# Tuning a nanobody against an SOS cell division inhibitor

The target is an SOS cell division inhibitor from an unclassified Marinobacter, or possibly one domain of it.

Target sequence: MPLTLEKLDDLNDELRQALVAENWSGFSDLNSLIQPAVEGVMTSLRAGEVSPEAVQERLETLQSLCLEAQGGAERTREEARAALKDIQRNQQATRAYHNVQGGPAG

Starting nanobody: QVQLVEYGGGSVQAGGYLRLSCVASGSVSTIIVMGWYRQAPGKERELVASITSGGTTRYADSVKGRFTISRDNAKNTVYLQMNSLKPEDTAVYYCAAVLDYDSDEEYWGQGTQVTVSS

A model of the two together, with the target as the first chain:
């Protein structure tokens, strides 16, 4: 397919936009397109339709984007975990107030 | 059904300029990539320039600094500004587009002749 490099270029642009926006779910939604896009480029490479240098450049860009997104997603997950702990503490405190309020009545 | 139609081809003297445009029409949702390819008689088709939906451009080394690709997403149109034309640029120029990632569908125009006289 003669347009395989071009499709990978667009995918890298979309991944970059998701990364800059810290849209981790959007980045994850694009993940399913990665393997087919790379397979397409490798097929073009084996057929001699594209240069190894052009392929390597694009794969290096893809790798860098994925690695940065992995780190960003991890940081976001840690922040959510801390927030959940605080919410759970407050829920327990609220239930304690409910038990005190409801104890004499029932 | 999607059609690509090229405009702006013609004959010009060396050192001249032309502007090609390619309009996508029909049941078009979103073009993710457009490109210009050219083929001279007896030669292989070669990439001239491409542009992604995100605006990343690529150029053949032989046209860098002379040609500029751009796109108007609202009109599903891509342009190729060709400056400082040389006889070596003489070819049939084809527009090509990919409309989404999930399809193997590639769309190609019929081509437009560009002739540069010395």
């Amino acid at each position: 397919m003669p347009l395989t490099l071009e499709k990978l270029d667009d995918l890298n642009d979309e991944l970059r936009q998701a990364l800059v926006a810290e849209n981790w779910s959007g980045f994850s939604d694009l993940n399913s397109l990665i393997q087919p896009a790379v397979e397409g480029v490798m097929t073009s490479l084996r057929a001699g339709e594209v240069s190894p240098e052009a392929v390597q450049e694009r794969l290096e860009t893809l790798q860098s984007l994925c690695l940065e997104a992995q780190g960003g997603a991890e940081r976001t997950r840690e922040e959510a975990r801390a927030a959940l702990k605080d919410i759970q503490r407050n829920q327990q405190a609220t239930r304690a107030y409910h038990n005190v309020q409801g104890g004499p009545a029932g | 059904q999607v059609q690509l139609v090229e405009y702006g081809g013609g004959s010009v003297q060396a050192g001249g300029y032309l502007r090609l445009s390619c309009v996508a029409s029909g049941s078009v949702s979103t073009i993710i990539v457009m490109g210009w390819y050219r083929q001279a008689p007896g030669k292989e088709r070669e990439l001239v320039a491409s542009i992604t939906s995100g605006g990343t451009t690529r150029y053949a080394d032989s046209v860098k600094g002379r040609f500029t690709i751009s796109r108007d997403n609202a009109k599903n149109t891509v342009y190729l500004q060709m400056n400082s034309l040389k006889p070596e640029d003489t070819a049939v120029y084809y527009c090509a587009a990919v409309l989404d990632y999930d399809s193997d569908e590639e769309y190609w125009g019929q081509g437009t002749q560009v002739t540069v006289s010395s």

The site is mostly helical and rich in acidic residues, spanning target Glu6 to Gln17 along with Leu33, Glu57, Arg58 and the loop residues Met1 and Leu3. Numbering is sequential along each chain, with no antibody scheme.

Every complex here is a computer model, so structures and outcomes are predicted, not measured. Each design adds substitutions to the baseline, the best nanobody so far. The first baseline is the starting nanobody, which has no reliable docking position.

## 1. What does p.Gly54Ser/p.Tyr101Lys do in CDR2 and CDR3?

Result: The design ranks lower. The nanobody gains a small polar side chain and trades an aromatic ring for a positive charge, but its placement stays uncertain, so contacts offer no explanation.

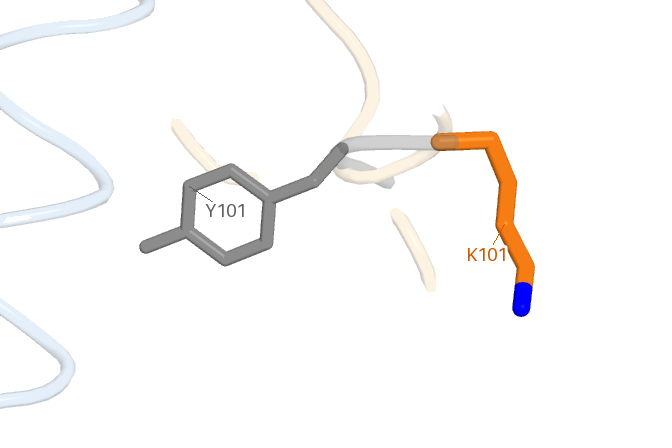
Here p.Tyr101Lys appears with the old binder overlaid on the new pose and no target residue in range; close-ups show old side chains gray, new ones orange and target residues blue. Here and below, any dashes link polar atoms that lie close in one sampled model; only those that persist from model to model count as bonds in the text.

## 2. How does p.Ile32Val fare in CDR1?

Result: It ranks below the baseline. Valine is one carbon shorter and still nonpolar, and neither version docks convincingly.

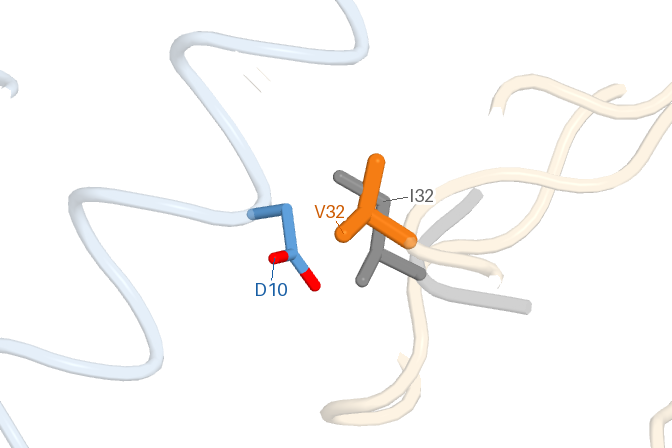
The p.Ile32Val substitution with target Asp10.

## 3. What about p.Ile32Val/p.Val33Ile?

Result: The pair is predicted to be damaging. It moves a methyl group between CDR1 neighbours without settling the nanobody on the target.

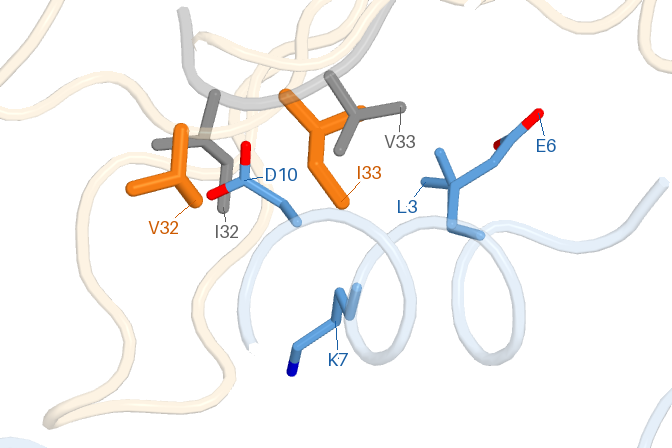
Both p.Ile32Val and p.Val33Ile, with target Leu3, Glu6, Lys7 and Asp10.

## 4. How does CDR2 respond to p.Ser50His?

Result: The modelled interaction gets weaker. A bulkier ring replaces the hydroxyl, but there is no dependable pose to interpret.

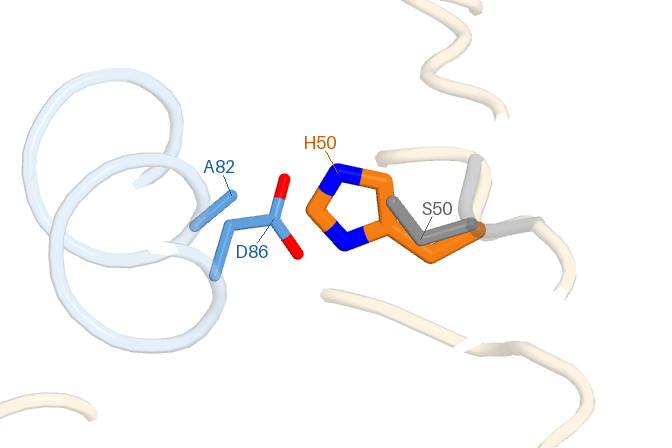
The p.Ser50His substitution with target Ala82 and Asp86, old binder overlaid on the new pose.

## 5. What comes of p.Ser53Gln in CDR2?

Result: This design ranks lower. Glutamine offers a longer, neutral hydrogen-bonding side chain, yet docking remains unresolved.

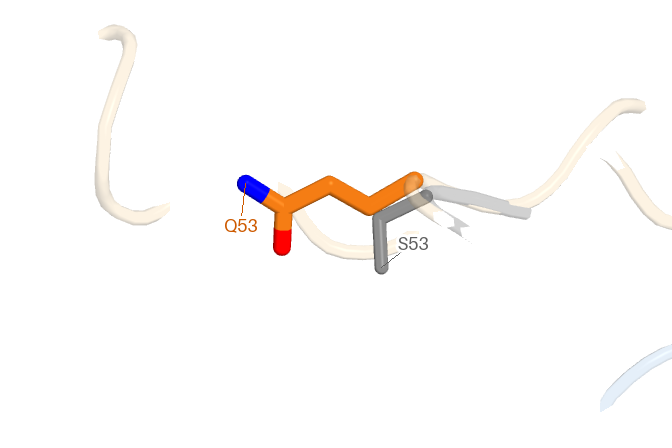
The p.Ser53Gln substitution, old binder overlaid on the new pose, with no target residue nearby.

## 6. What happens with p.Ser53Asp/p.Gly55Ala?

Result: Together they are predicted to be damaging. An added CDR2 acid may suit this acidic site poorly, and alanine restricts the backbone, but without a trustworthy pose both explanations are guesses.

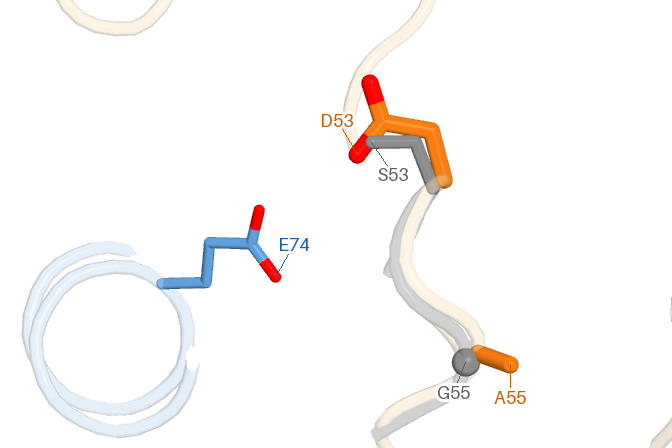
Both p.Ser53Asp and p.Gly55Ala with target Glu74, old binder overlaid on the new pose.

## 7. What does p.Ile32Pro do to CDR1?

Result: The design ranks lower. Proline constrains the loop and removes a backbone hydrogen-bond donor. Placement stays uncertain, and the starting nanobody remains the baseline.

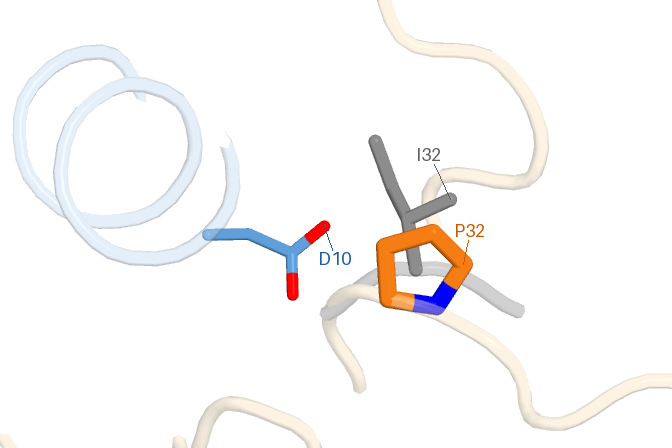
The p.Ile32Pro substitution with target Asp10.

## 8. How does p.Ser53Arg/p.Glu106Asp fare?

Result: The modelled interaction gets stronger, and this becomes the baseline. A credible pose emerges, with CDR2 Arg53 forming salt bridges to target Asp10 and Glu14, and CDR3 Asp106 resting against target Leu3.

A long, positive side chain plausibly complements those acids in a way that serine, glutamine and aspartate cannot. Still, the two substitutions arrive together, so neither can claim the gain.

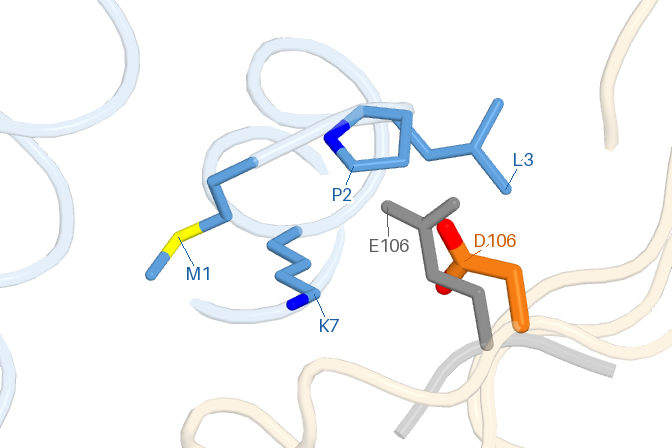
The p.Glu106Asp substitution with target Met1, Pro2, Leu3 and Lys7.

## 9. What follows from p.Gly54Leu/p.Leu99Val?

Result: The design ranks far lower and loses its reliable pose. In the baseline, CDR2 Gly54 just grazes target Asp13 and Gln17, while CDR3 Leu99 has no consistent contact. Leucine at 54 might crowd that polar surface, though this pair cannot separate the causes.

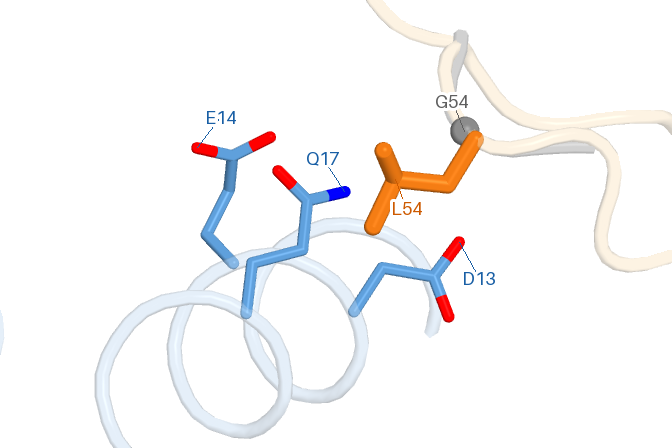
The p.Gly54Leu substitution with target Asp13, Glu14 and Gln17, variant overlaid on the earlier pose.

## 10. What does p.Leu99Val do alone?

Result: It is predicted to be advantageous and joins the baseline. Neither side chain steadily touches the target, but nanobody Arg53 now also packs against target Asp10, suggesting an indirect effect. This points to Leu54 as the likely problem in design 9.

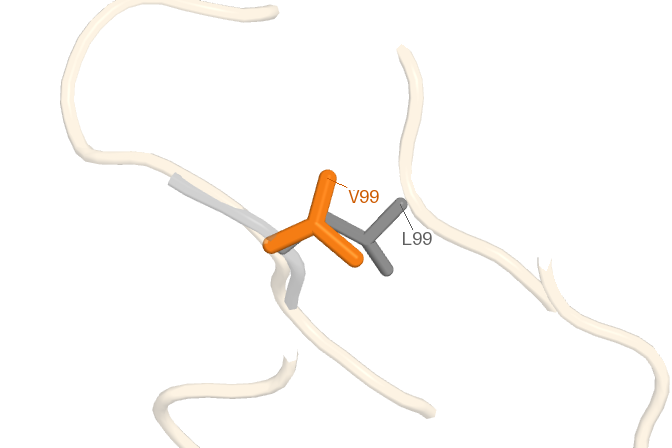
The p.Leu99Val substitution, with no target residue nearby.

## 11. How does CDR3 respond to p.Asp104Leu?

Result: The modelled interaction gets much weaker, and docking becomes uncertain. Nanobody Asp104 has no lasting target contact, so no lost bond explains this. A hydrophobic residue here may disturb the loop's shape.

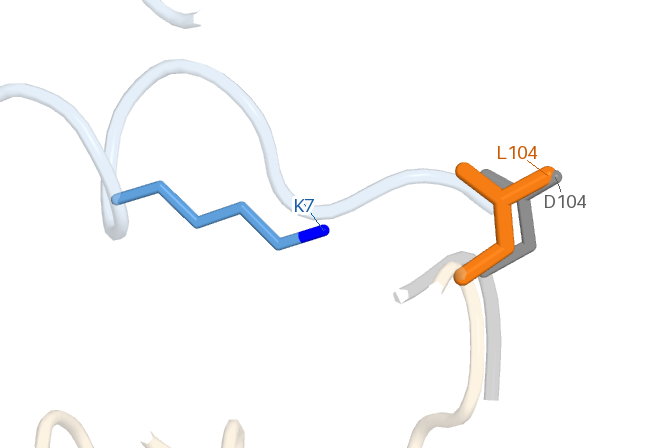
The p.Asp104Leu substitution with target Lys7, variant overlaid on the earlier pose.

## 12. What does p.Thr30Ile/p.Ile32Arg bring to CDR1?

Result: The design ranks higher, and both substitutions carry forward. Position 30 makes no steady contact either way. Ile32 only packed against target Asp10, whereas Arg32 keeps that packing and adds salt bridges to target Asp10 and Glu14.

Meanwhile, nanobody Arg53 loses its packing on both acids and its bridge to Asp10. Arg32 appears to take over that role, although a contribution from Ile30 cannot be excluded.

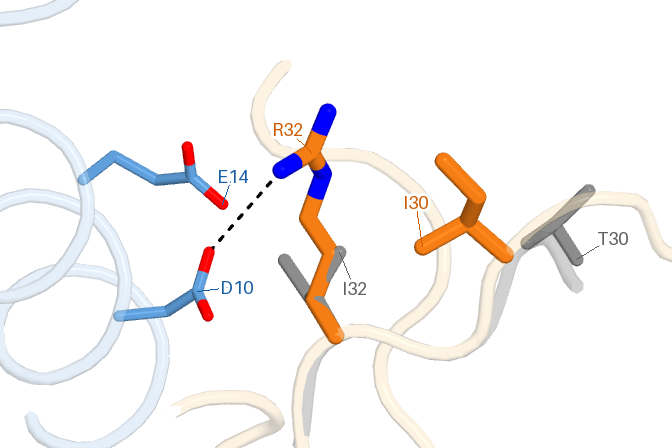
Both p.Thr30Ile and p.Ile32Arg, with target Asp10 and Glu14.

## 13. How does p.Arg58Lys fare in CDR2?

Result: It is predicted to be damaging. The nanobody's Arg58 forms salt bridges with target Asp9 and Glu57, despite lying near the target's own positively charged Arg58. Lysine keeps the packing, the nearby like charge and the Glu57 bridge, but loses the Asp9 bridge. Arginine's broad guanidinium group probably spans the two acids more easily.

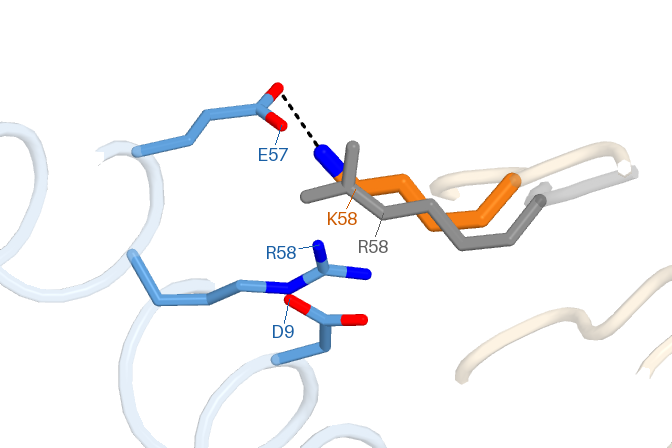
The p.Arg58Lys substitution with target Asp9, Glu57 and Arg58.

## 14. What happens in CDR3 with p.Asp100Gly?

Result: The modelled interaction gets stronger, giving a new baseline. Position 100 only brushes target Lys7 before and after, and nanobody Val33 stops packing against target Asp10, so contacts do not explain the gain. Extra loop freedom, or less negative charge near an acidic surface, might.

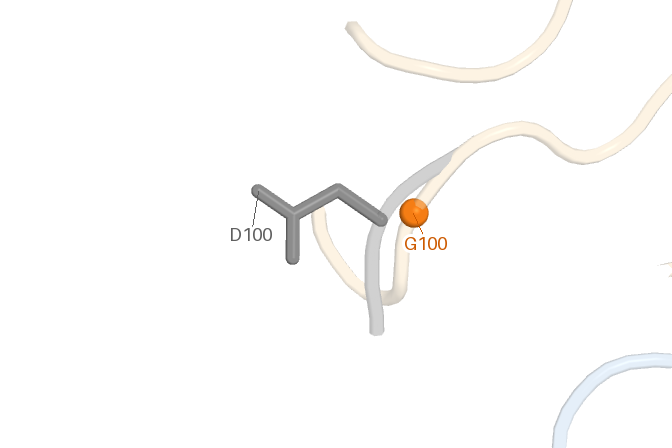
The p.Asp100Gly substitution, with no target residue close enough to draw.

## 15. What comes of p.Arg32Asn/p.Asp106Glu?

Result: This pair ranks far lower. Asn32 still packs against target Asp10, but a hydrogen bond replaces the salt bridge. Glu106 keeps Asp106's contact with target Leu3 and bridge to target Lys7, and adds packing on Lys7.

Nanobody Val33 and Thr52 gain packing on Asp10, while Tyr101 loses its backbone hydrogen bond to Lys7. The missing charge at 32 is a plausible cause, but is not isolated here.

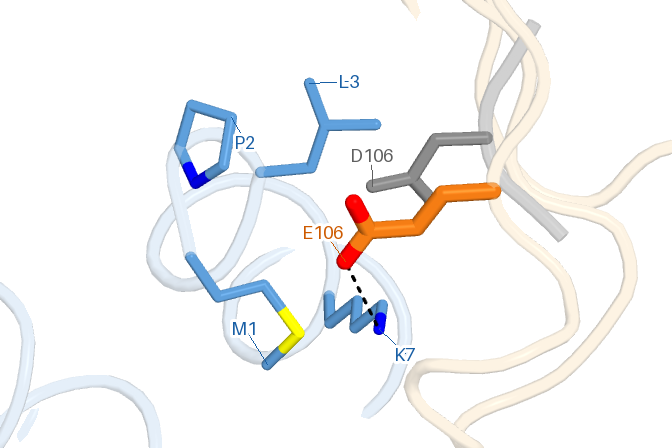
The p.Asp106Glu substitution with target Met1, Pro2, Leu3 and Lys7.

## 16. What does p.Tyr101Phe/p.Asp106Glu do in CDR3?

Result: The modelled interaction gets weaker. Tyr101 packs against target Lys7 and Leu33, with a hydrogen bond to Asp10 and a backbone one to Lys7. Phenylalanine, lacking the hydroxyl, loses both bonds and lies against target Glu14, Leu30 and Leu33.

Glu106 keeps the Lys7 bridge and adds a hydrogen bond to the backbone of target Leu3. Nanobody Arg32, Thr52 and Arg58 gain contacts, but Arg58 loses both salt bridges. The interface seems to shift, and either substitution could be responsible.

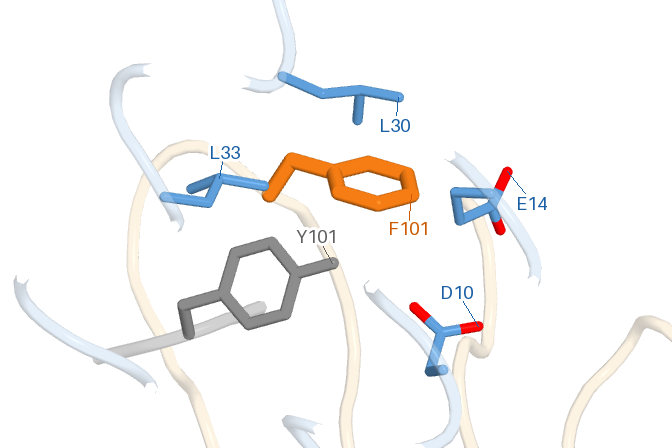
The p.Tyr101Phe substitution with target Asp10, Glu14, Leu30 and Leu33, old binder overlaid on the new pose.

## 17. What does p.Arg32Asn do alone?

Result: It is predicted to be severely damaging, so the baseline stays. Asn32 again exchanges the salt bridge to target Asp10 for a hydrogen bond, and nanobody Val33's added packing on Asp10 does not compensate. This substitution could account for design 15's drop by itself. Position 32 seems to need charge and reach, which isoleucine, valine and proline also lack.

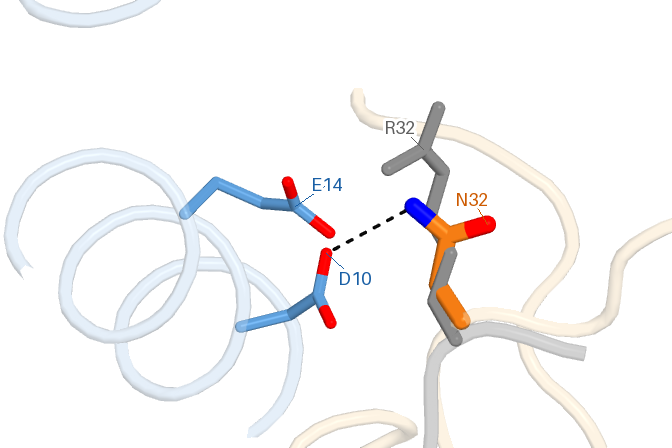
The p.Arg32Asn substitution with target Asp10 and Glu14.

## What this target wants from a binder

The best nanobody is design 14, carrying p.Thr30Ile/p.Ile32Arg/p.Ser53Arg/p.Leu99Val/p.Asp100Gly/p.Glu106Asp. It ranks far above the start and has a confidently predicted interface.

Final sequence: QVQLVEYGGGSVQAGGYLRLSCVASGSVSIIRVMGWYRQAPGKERELVASITRGGTTRYADSVKGRFTISRDNAKNTVYLQMNSLKPEDTAVYYCAAVVGYDSDEDYWGQGTQVTVSS

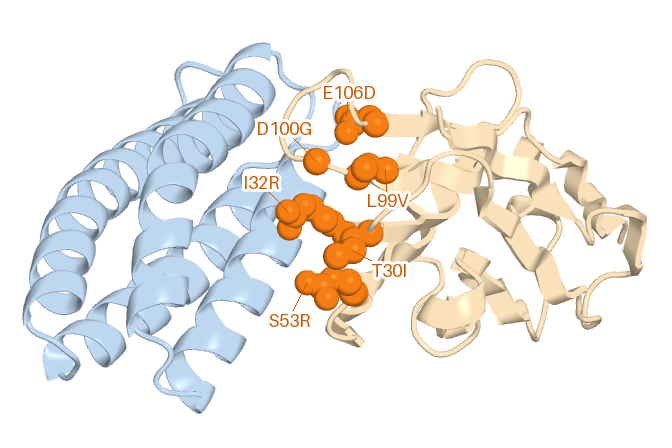
The final complex, with the target pale blue, the binder pale orange and side chains differing from the start as orange spheres.

The predictions favor arginines facing the target's acids: nanobody Arg32 pairs with Asp10, and nanobody Arg58 with Asp9 and Glu57. Single substitutions support both. Arg53 arrives with the first credible pose but is not among the final interface's main contacts.

In CDR3, the models favor a hydrogen-bonding aromatic, Tyr101, against target Lys7, Asp10 and Leu33, and an acid, Asp106, paired with Lys7, though neither is tested alone. Nanobody Val98 packs on target Leu3 and Lys7, and Asp102 makes a backbone hydrogen bond with Lys7. Beside them, the smaller Val99 and Gly100 seem to help indirectly.

Unchanged nanobody residues complete the modelled interface. Thr52 and Thr56 hydrogen-bond to target Asp13. Framework Tyr37 and Trp108 cover target Met1 and Leu3 with aromatic rings, Arg45 packs on Met1, and Tyr37 and Val33 contact target Glu6.

The predictions argue against a neutral residue at nanobody position 32, lysine at 58, leucine at 104 and, probably, bulk at 54.